Interviewer: The target is a PadR family transcriptional regulator from Armatimonadota, possibly just one domain of it: MIRYLRACCIVRERDNEMAFRSDLDAVLLGALADGPLHGYAIVKSLQKNSNGLLRLGEGQLYPALHKLEQVGFVTATWDQQEGKPSRRIYRLTQAGRDELERQRTTWLKFVKSINSVLKTQ

The starting design is a 77-residue minibinder: SSDEDEIDEMIDNVFNLFEYVIYSIARSNPERAREYIEYLKELVESLLESEEVDEDDKELLERILRALEEYEEALDQ

A model of the two together, with the target as the first chain:
């Protein structure tokens, strides 16, 4: 099973697909690489930066962010909003940045291998 | 436009409230979760009727609505 290819298949028809949490974890860490974001901003950033190819599974965003927080890769602070409930702003920890670099390195090795098999040089 | 900014703020509020639903369920507070679900379903349904919400956001909102319905059903048990 090729986990990175499954990440591209986390798309519009969630009911008939298995969730692939490790791919989502890497994608969320990548979304936070350039600074802190709240939930909707993360989703829009992923859509924009992937030209619409990477879409979060419905209802998977916050459980995945909460898991990343529990394992120490992200942290969140409450941001006060006038007339609205507070919202959480997510950011990478140092451990999260280290994990993102590990994910990038692993991905580059994988892509290089796939390119060799597919003869896309 | 100011209309597009208002829609984005409403959708941002949907995401924020959806996180409160998740927190309420995780902390075993079904009364709070049900209150958020009821309000959020109406807000999402109103946004889905809008011509100003683009197709990507409509897909997100539809998935949120389905998740809310599943949570509501689970809480009624």
């Amino acid at each position: 099973m090729i986990r990175y290819l499954r990440a591209c298949c986390i798309v519009r028809e969630r009911d008939n697909e298995m969730a692939f949490r490790s791919d989502l974890d890497a994608v969320l860490l990548g979304a936070l690489a350039d600074g802190p974001l709240h939930g909707y901003a993360i989703v829009k950033s992923l859509q924009k930066n992937s030209n619409g190819l990477l879409r979060l599974g419905e209802g998977q965003l916050y459980p995945a962010l909460h898991k990343l927080e529990q394992v120490g890769f992200v942290t969140a602070t409450w941001d006060q909003q006038e007339g609205k409930p507070s919202r959480r702003i997510y950011r990478l920890t140092q451990a999260g940045r280290d994990e993102l670099e590990r994910q990038r390195t692993t991905w580059l090795k994988f892509v290089k291998s796939i390119n060799s098999v597919l003869k896309t040089q | 436009s100011s209309d597009e900014d208002e829609i984005d703020e409403m959708i941002d509020n949907v995401f924020n409230l959806f996180e409160y639903v998740i927190y309420s369920i995780a902390r075993s507070n079904p009364e709070r979760a049900r209150e958020y679900i009821e309000y959020l379903k109406e807000l999402v349904e109103s946004l889905l009727e809008s011509e100003e919400v683009d197709e990507d956001d409509k897909e997100l909102l539809e998935r949120i609505l389905r998740a809310l319905e599943e949570y509501e059903e689970a809480l009624d048990q």

How does it sit on the target?

Designer: All structures and binding effects here are computed predictions, not measurements. On the binder's first helix, Ile11, Phe15 and Phe18 lie against a target surface that includes Tyr40 and Tyr62, while Asp12, Asn16, Glu19 and Tyr20 reach the region around target Arg87 and Arg88. On its third helix, Asp57 and Glu59 pair with target Lys44 and Arg55, and Leu60 rests on Val43.

Interviewer: Each step is compared with the parent, the best design so far. What does I11V do?

Designer: Predicted binding is weaker. Binder Ile11 rests against target Tyr40, and with valine no reliable pose emerges. Losing a methyl group may loosen the packing in this parent, which we keep.

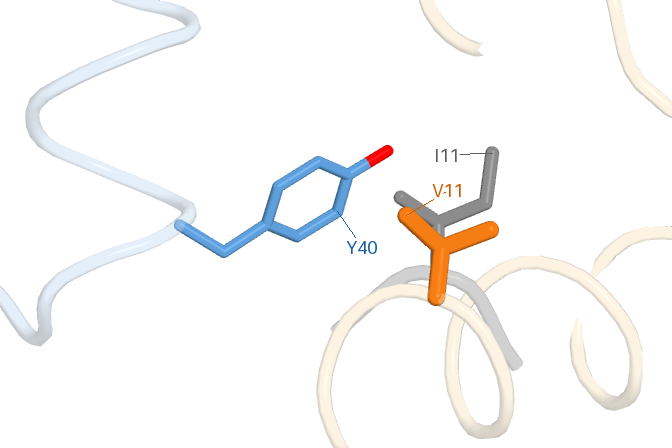
I11V beside target Tyr40, with the old side chain gray, the new one orange and target residues blue. Dashes in these pictures mark polar contacts in a single prediction; a bond that most other predictions lack is treated as absent in the text.

Interviewer: And F15H with D56F?

Designer: The pair is inferior by the score, and its placement is uncertain. Binder Phe15 lies among target Tyr40, Val43 and Tyr62, whereas Asp56, on the third helix, only grazes Gln47. A smaller, polar histidine may suit that hydrophobic patch poorly, but the mutations' effects cannot be separated.

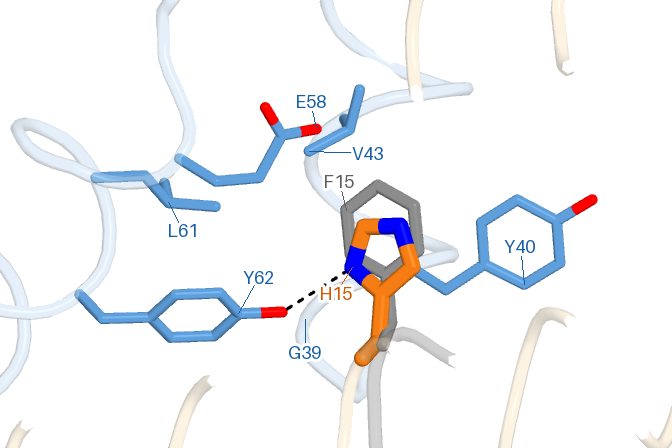
F15H among target Tyr40, Val43, Leu61 and Tyr62.

Interviewer: What about E19M with D56F?

Designer: Predicted affinity is much lower, with no dependable pose. Binder Glu19 hydrogen-bonds to target His66 and Tyr90 and forms a salt bridge with Arg88. Methionine cannot replace that charged network, a plausible cause, though D56F is present too.

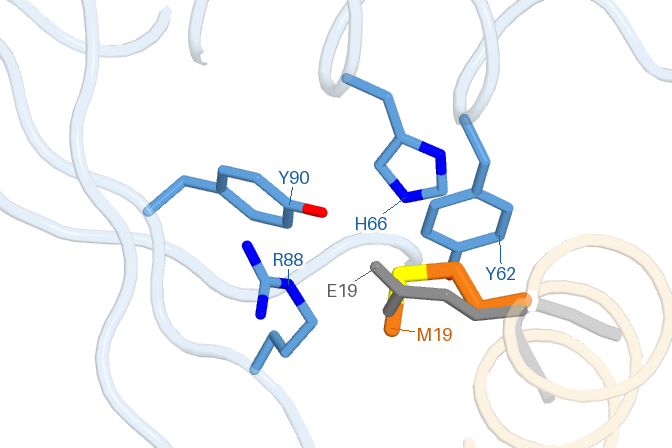
E19M laid onto the parent's pose, near target Tyr62, His66, Arg88 and Tyr90.

Interviewer: How does A67P fare?

Designer: The modelled interaction gets weaker, and the pose becomes uncertain. Binder Ala67 has no stable target contact to lose, so I suspect proline distorts the third helix, since it lacks a backbone hydrogen-bond donor.

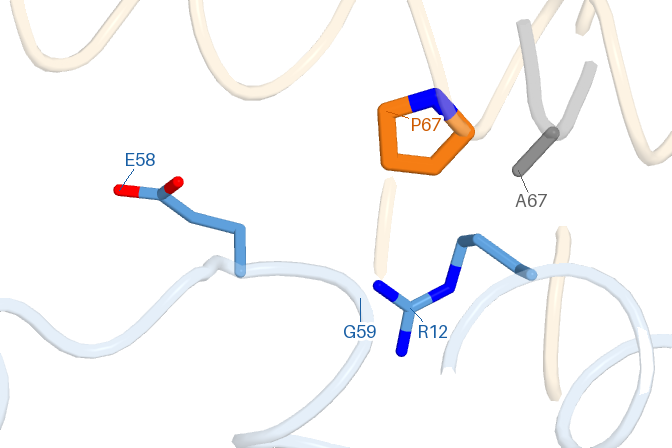
A67P near target Arg12, Glu58 and Gly59.

Interviewer: And Y23Q?

Designer: It is far inferior by the score, with no trustworthy placement. Tyr23, on the binder's first helix, only brushes target His66, so the contacts don't explain so large a drop. The starting design remains the parent.

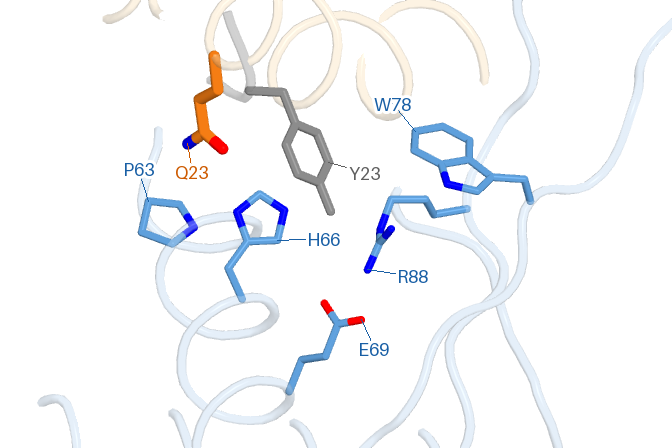
Y23Q laid onto the parent's pose, near target Pro63, His66 and Trp78.

Interviewer: What comes of D8I with D54V?

Designer: Predicted binding is about the same. Binder position 8 skims target Tyr40 with either side chain, and loop position 54 loses its faint contact with Lys44. Neither hydrophobic replacement finds much to lie against, and neither is kept.

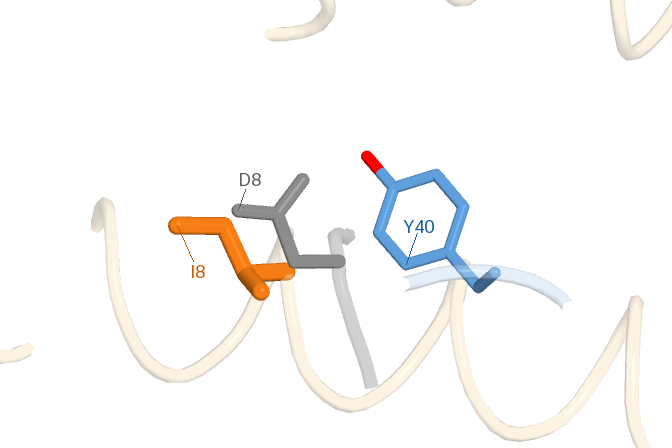
D8I beside target Tyr40.

Interviewer: What about N13D with N16S?

Designer: The modelled interaction gets much stronger. On the first helix, Asn13 has no lasting target contact, but Asp13 forms a salt bridge with target Lys84 and touches Pro85. Ser16 gives up Asn16's hydrogen bond to the Pro85 backbone while staying against Arg87.

The pose also shifts: binder Leu17 meets Pro85 and Tyr23 meets Tyr62, while Phe15 leaves Val43 and Phe18 leaves Gly59. An acid beside a basic loop and a smaller neighbour may let the helix settle differently, but neither mutation can take the credit alone. Both enter the parent.

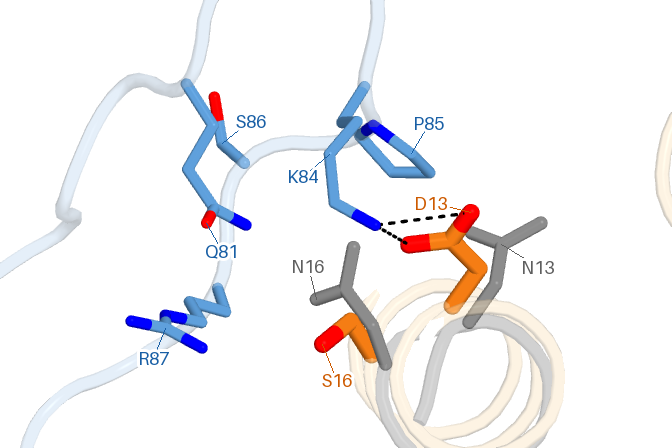
N13D and N16S beside target Lys84, Pro85 and Arg87.

Interviewer: From there, what does R63Y do?

Designer: Predicted affinity is lower. In this parent, binder Arg63 hydrogen-bonds to target Gln60; tyrosine instead lies against Glu58 and Gly59. The binder moves, and despite some new contacts, Phe15 loses its backbone hydrogen bond to target Tyr62 and Glu19 its bond to His66. The rigid ring may push the first helix out of position.

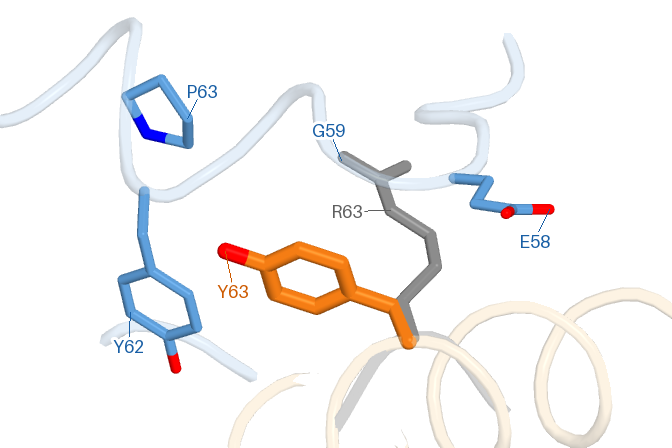
R63Y near target Glu58 and Gly59, with the old binder laid onto the new pose.

Interviewer: And E19L?

Designer: Predicted binding is far weaker, and no convincing pose remains. Leucine can offer nonpolar contact with target Tyr62, but cannot bond to His66, Arg88 and Tyr90 as binder Glu19 does. This mutation comes alone and agrees with the methionine result, suggesting that the site needs the carboxylate.

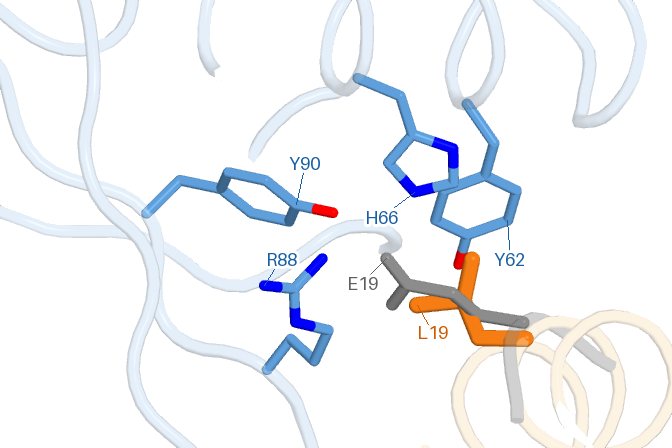
E19L laid onto the parent's pose, near target Tyr62, His66, Arg88 and Tyr90.

Interviewer: How does L17F turn out?

Designer: The modelled interaction gets much weaker. Either side chain at binder position 17 touches target Pro85, but with phenylalanine, nearby Glu19 loses its hydrogen bond to target His66. Extra bulk may disturb the helix's fit, though that may not explain the whole drop.

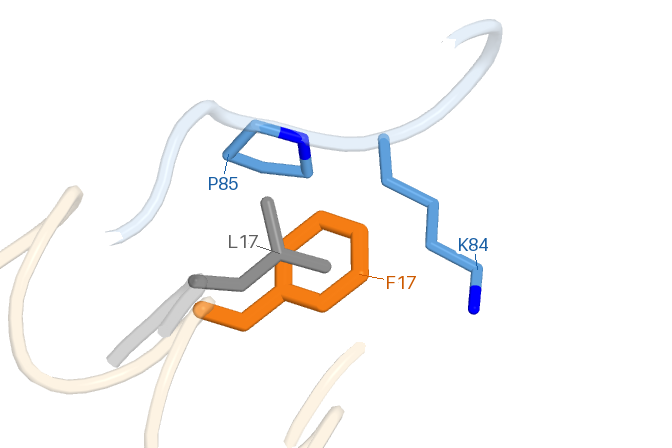
L17F beside target Lys84 and Pro85.

Interviewer: What about D12A?

Designer: It is superior by the score. Binder Asp12 hydrogen-bonds to target His38 and pairs with Arg87; alanine keeps only the contact with Tyr40. However, binder Glu9 now takes up Arg87 through a salt bridge and a backbone hydrogen bond, and Asp13 bonds to target Gln81. Removing one acid from a cluster may let its neighbours find better partners. Ala12 joins the parent.

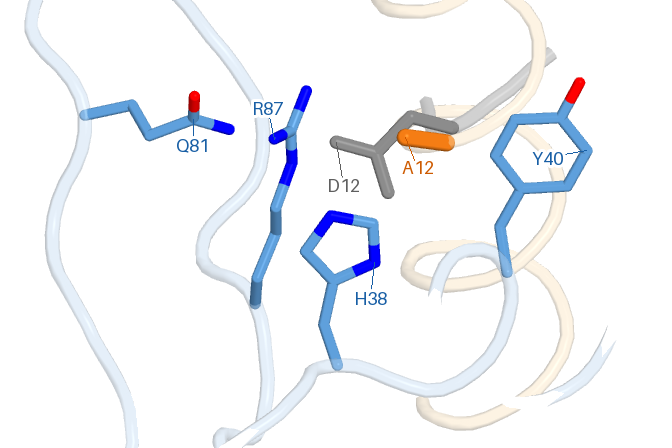
D12A among target His38, Tyr40, Gln81 and Arg87.

Interviewer: What happens with D56F and A67H?

Designer: Predicted affinity is essentially unchanged. Binder Asp56, by now paired with target Arg55, becomes a ring lying against Val43, Lys44, Gln47 and Arg55. His67 hydrogen-bonds to target Glu58, which alanine hardly reaches. The new contacts may only offset the lost salt bridge, and the parent stays.

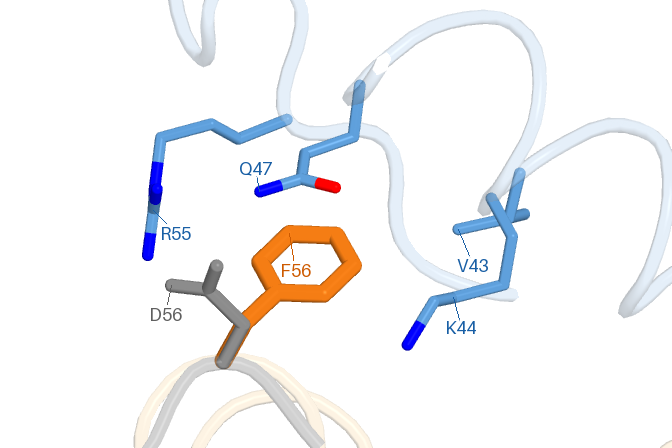
D56F among target Val43, Lys44, Gln47 and Arg55.

Interviewer: And D56F with R63S?

Designer: Predicted binding is stronger. Phe56 again trades the salt bridge for packing on target Val43, Lys44, Gln47 and Arg55, whose long side chains offer nonpolar surface. Binder Arg63, here bonded to the Arg55 backbone, becomes a serine that hydrogen-bonds to target Glu58. Binder Asp54 also pairs with Lys44, and Leu60 reaches Tyr40. The small serine may help the third helix settle, but it is never tried alone, so the gain belongs to the pair. Both carry forward.

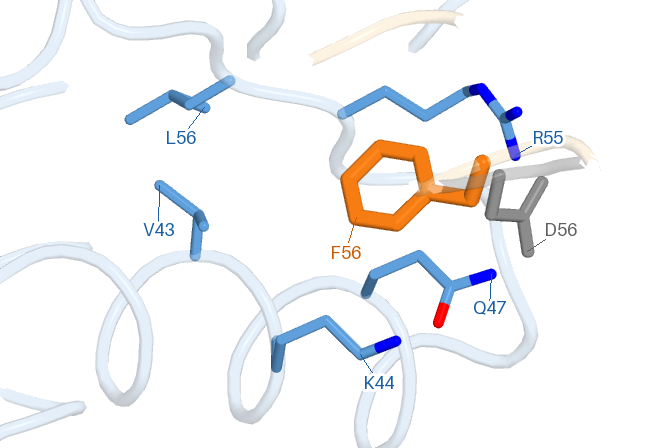
D56F beside target Val43, Lys44, Gln47, Arg55 and Leu56.

Interviewer: What does A67H do by itself on that parent?

Designer: The modelled interaction holds level. Histidine again turns a glancing contact with target Glu58 into a hydrogen bond. That bond may be worth little where water competes for both partners, and Ala67 stays.

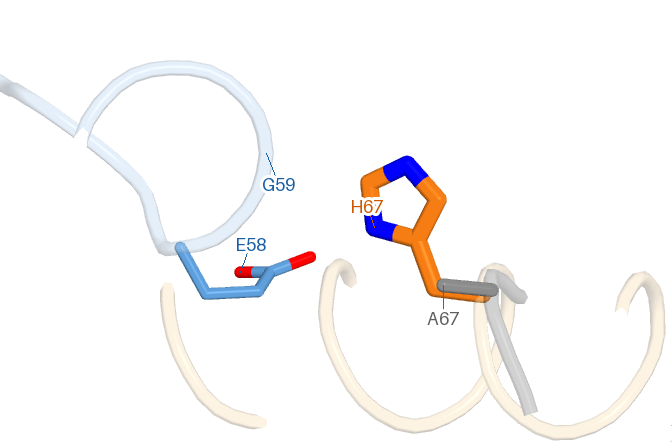
A67H near target Glu58 and Gly59.

Interviewer: And A26E?

Designer: The score hardly distinguishes it from the parent. Neither residue at this first-helix position keeps contact with the target, so the charge has no partner there. Binder Tyr23 loses touch with target Pro63 at no evident cost. The mutation is not kept.

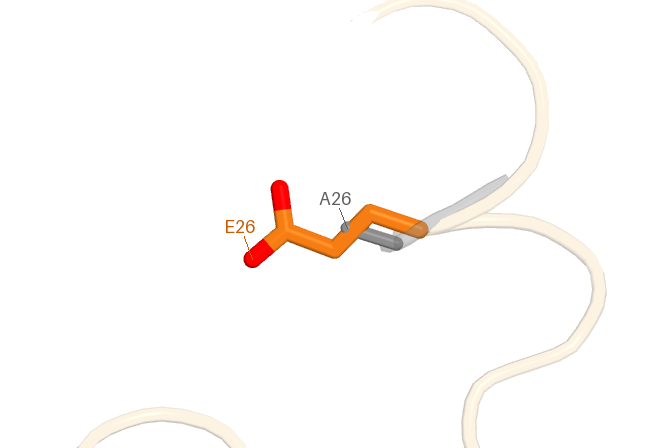
A26E, with no target residue close enough to be drawn.

Interviewer: What about Y71F?

Designer: Predicted affinity stays about level. Tyr71, on the binder's third helix, has no persistent target contact, while phenylalanine touches target Met1. Binder Glu70 meets target Tyr4, and Tyr23 gains Leu5 but loses Pro63. These contacts with the target's N-terminus seem to add little, so the parent is unchanged.

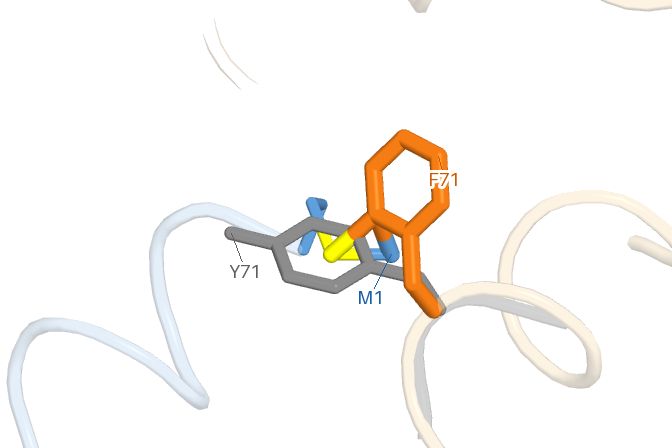
Y71F beside target Met1.

Interviewer: And I11V with A67H?

Designer: Predicted binding is much the same, so neither is adopted. Binder Val11 still rests on target Tyr40, His67 bonds to Glu58, and Phe15 gains contact with Glu58, while Glu19 loses its salt bridge to Arg88. Valine is harmful in the starting design but tolerated here, perhaps because this interface has more support elsewhere.

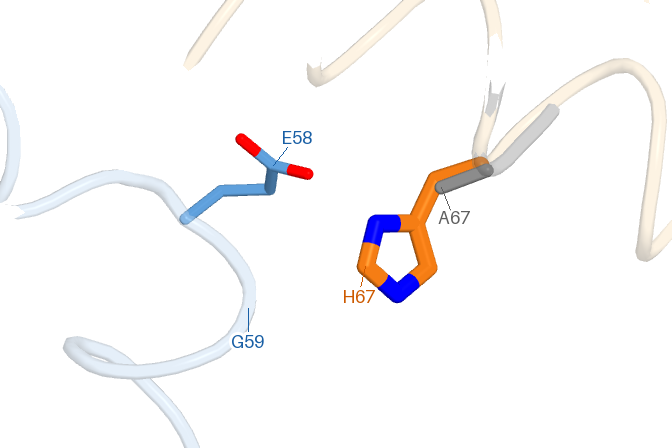
A67H beside target Glu58 and Gly59.

Interviewer: Which design is best overall?

Designer: The one carrying D12A, N13D, N16S, D56F and R63S. It is far superior to the start by the score, and its interface is predicted with confidence: SSDEDEIDEMIADVFSLFEYVIYSIARSNPERAREYIEYLKELVESLLESEEVDEFDKELLESILRALEEYEEALDQ

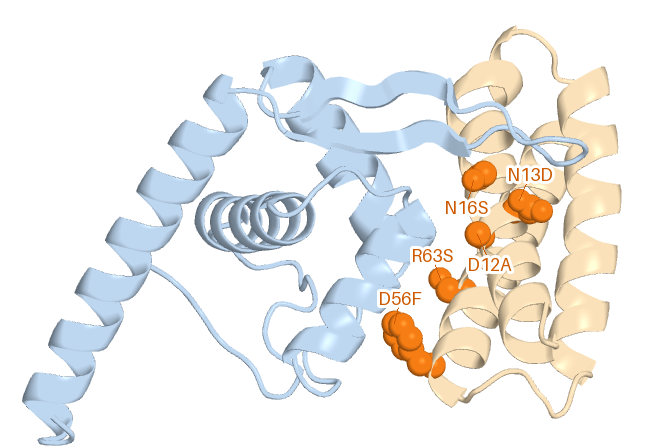
The final complex, with the target pale blue, the binder pale orange and side chains that differ from the start as orange spheres.

Interviewer: So what does this target want from a binder?

Designer: The predictions favor a first helix with hydrophobic Ile11, Phe15 and Phe18 over the target's Tyr40 and Tyr62 surface, and aromatic Tyr23 by Tyr62, Pro63 and His66. Binder Glu19 supplies a carboxylate to target His66, Arg88 and Tyr90. Facing the basic loop around target Lys84 and Arg87, they favor acids at binder positions 9 and 13, small residues at 12 and 16, and leucine at 17.

On the third helix, they favor Phe56 together with Ser63, with Leu60 covering target Tyr40 and Val43 and nearby acids meeting Lys44 and Arg55. They disfavor nonpolar residues at binder position 19, glutamine at 23, phenylalanine at 17, tyrosine at 63 and proline at 67. Extra contacts at 67 or 71 bring no clear predicted gain.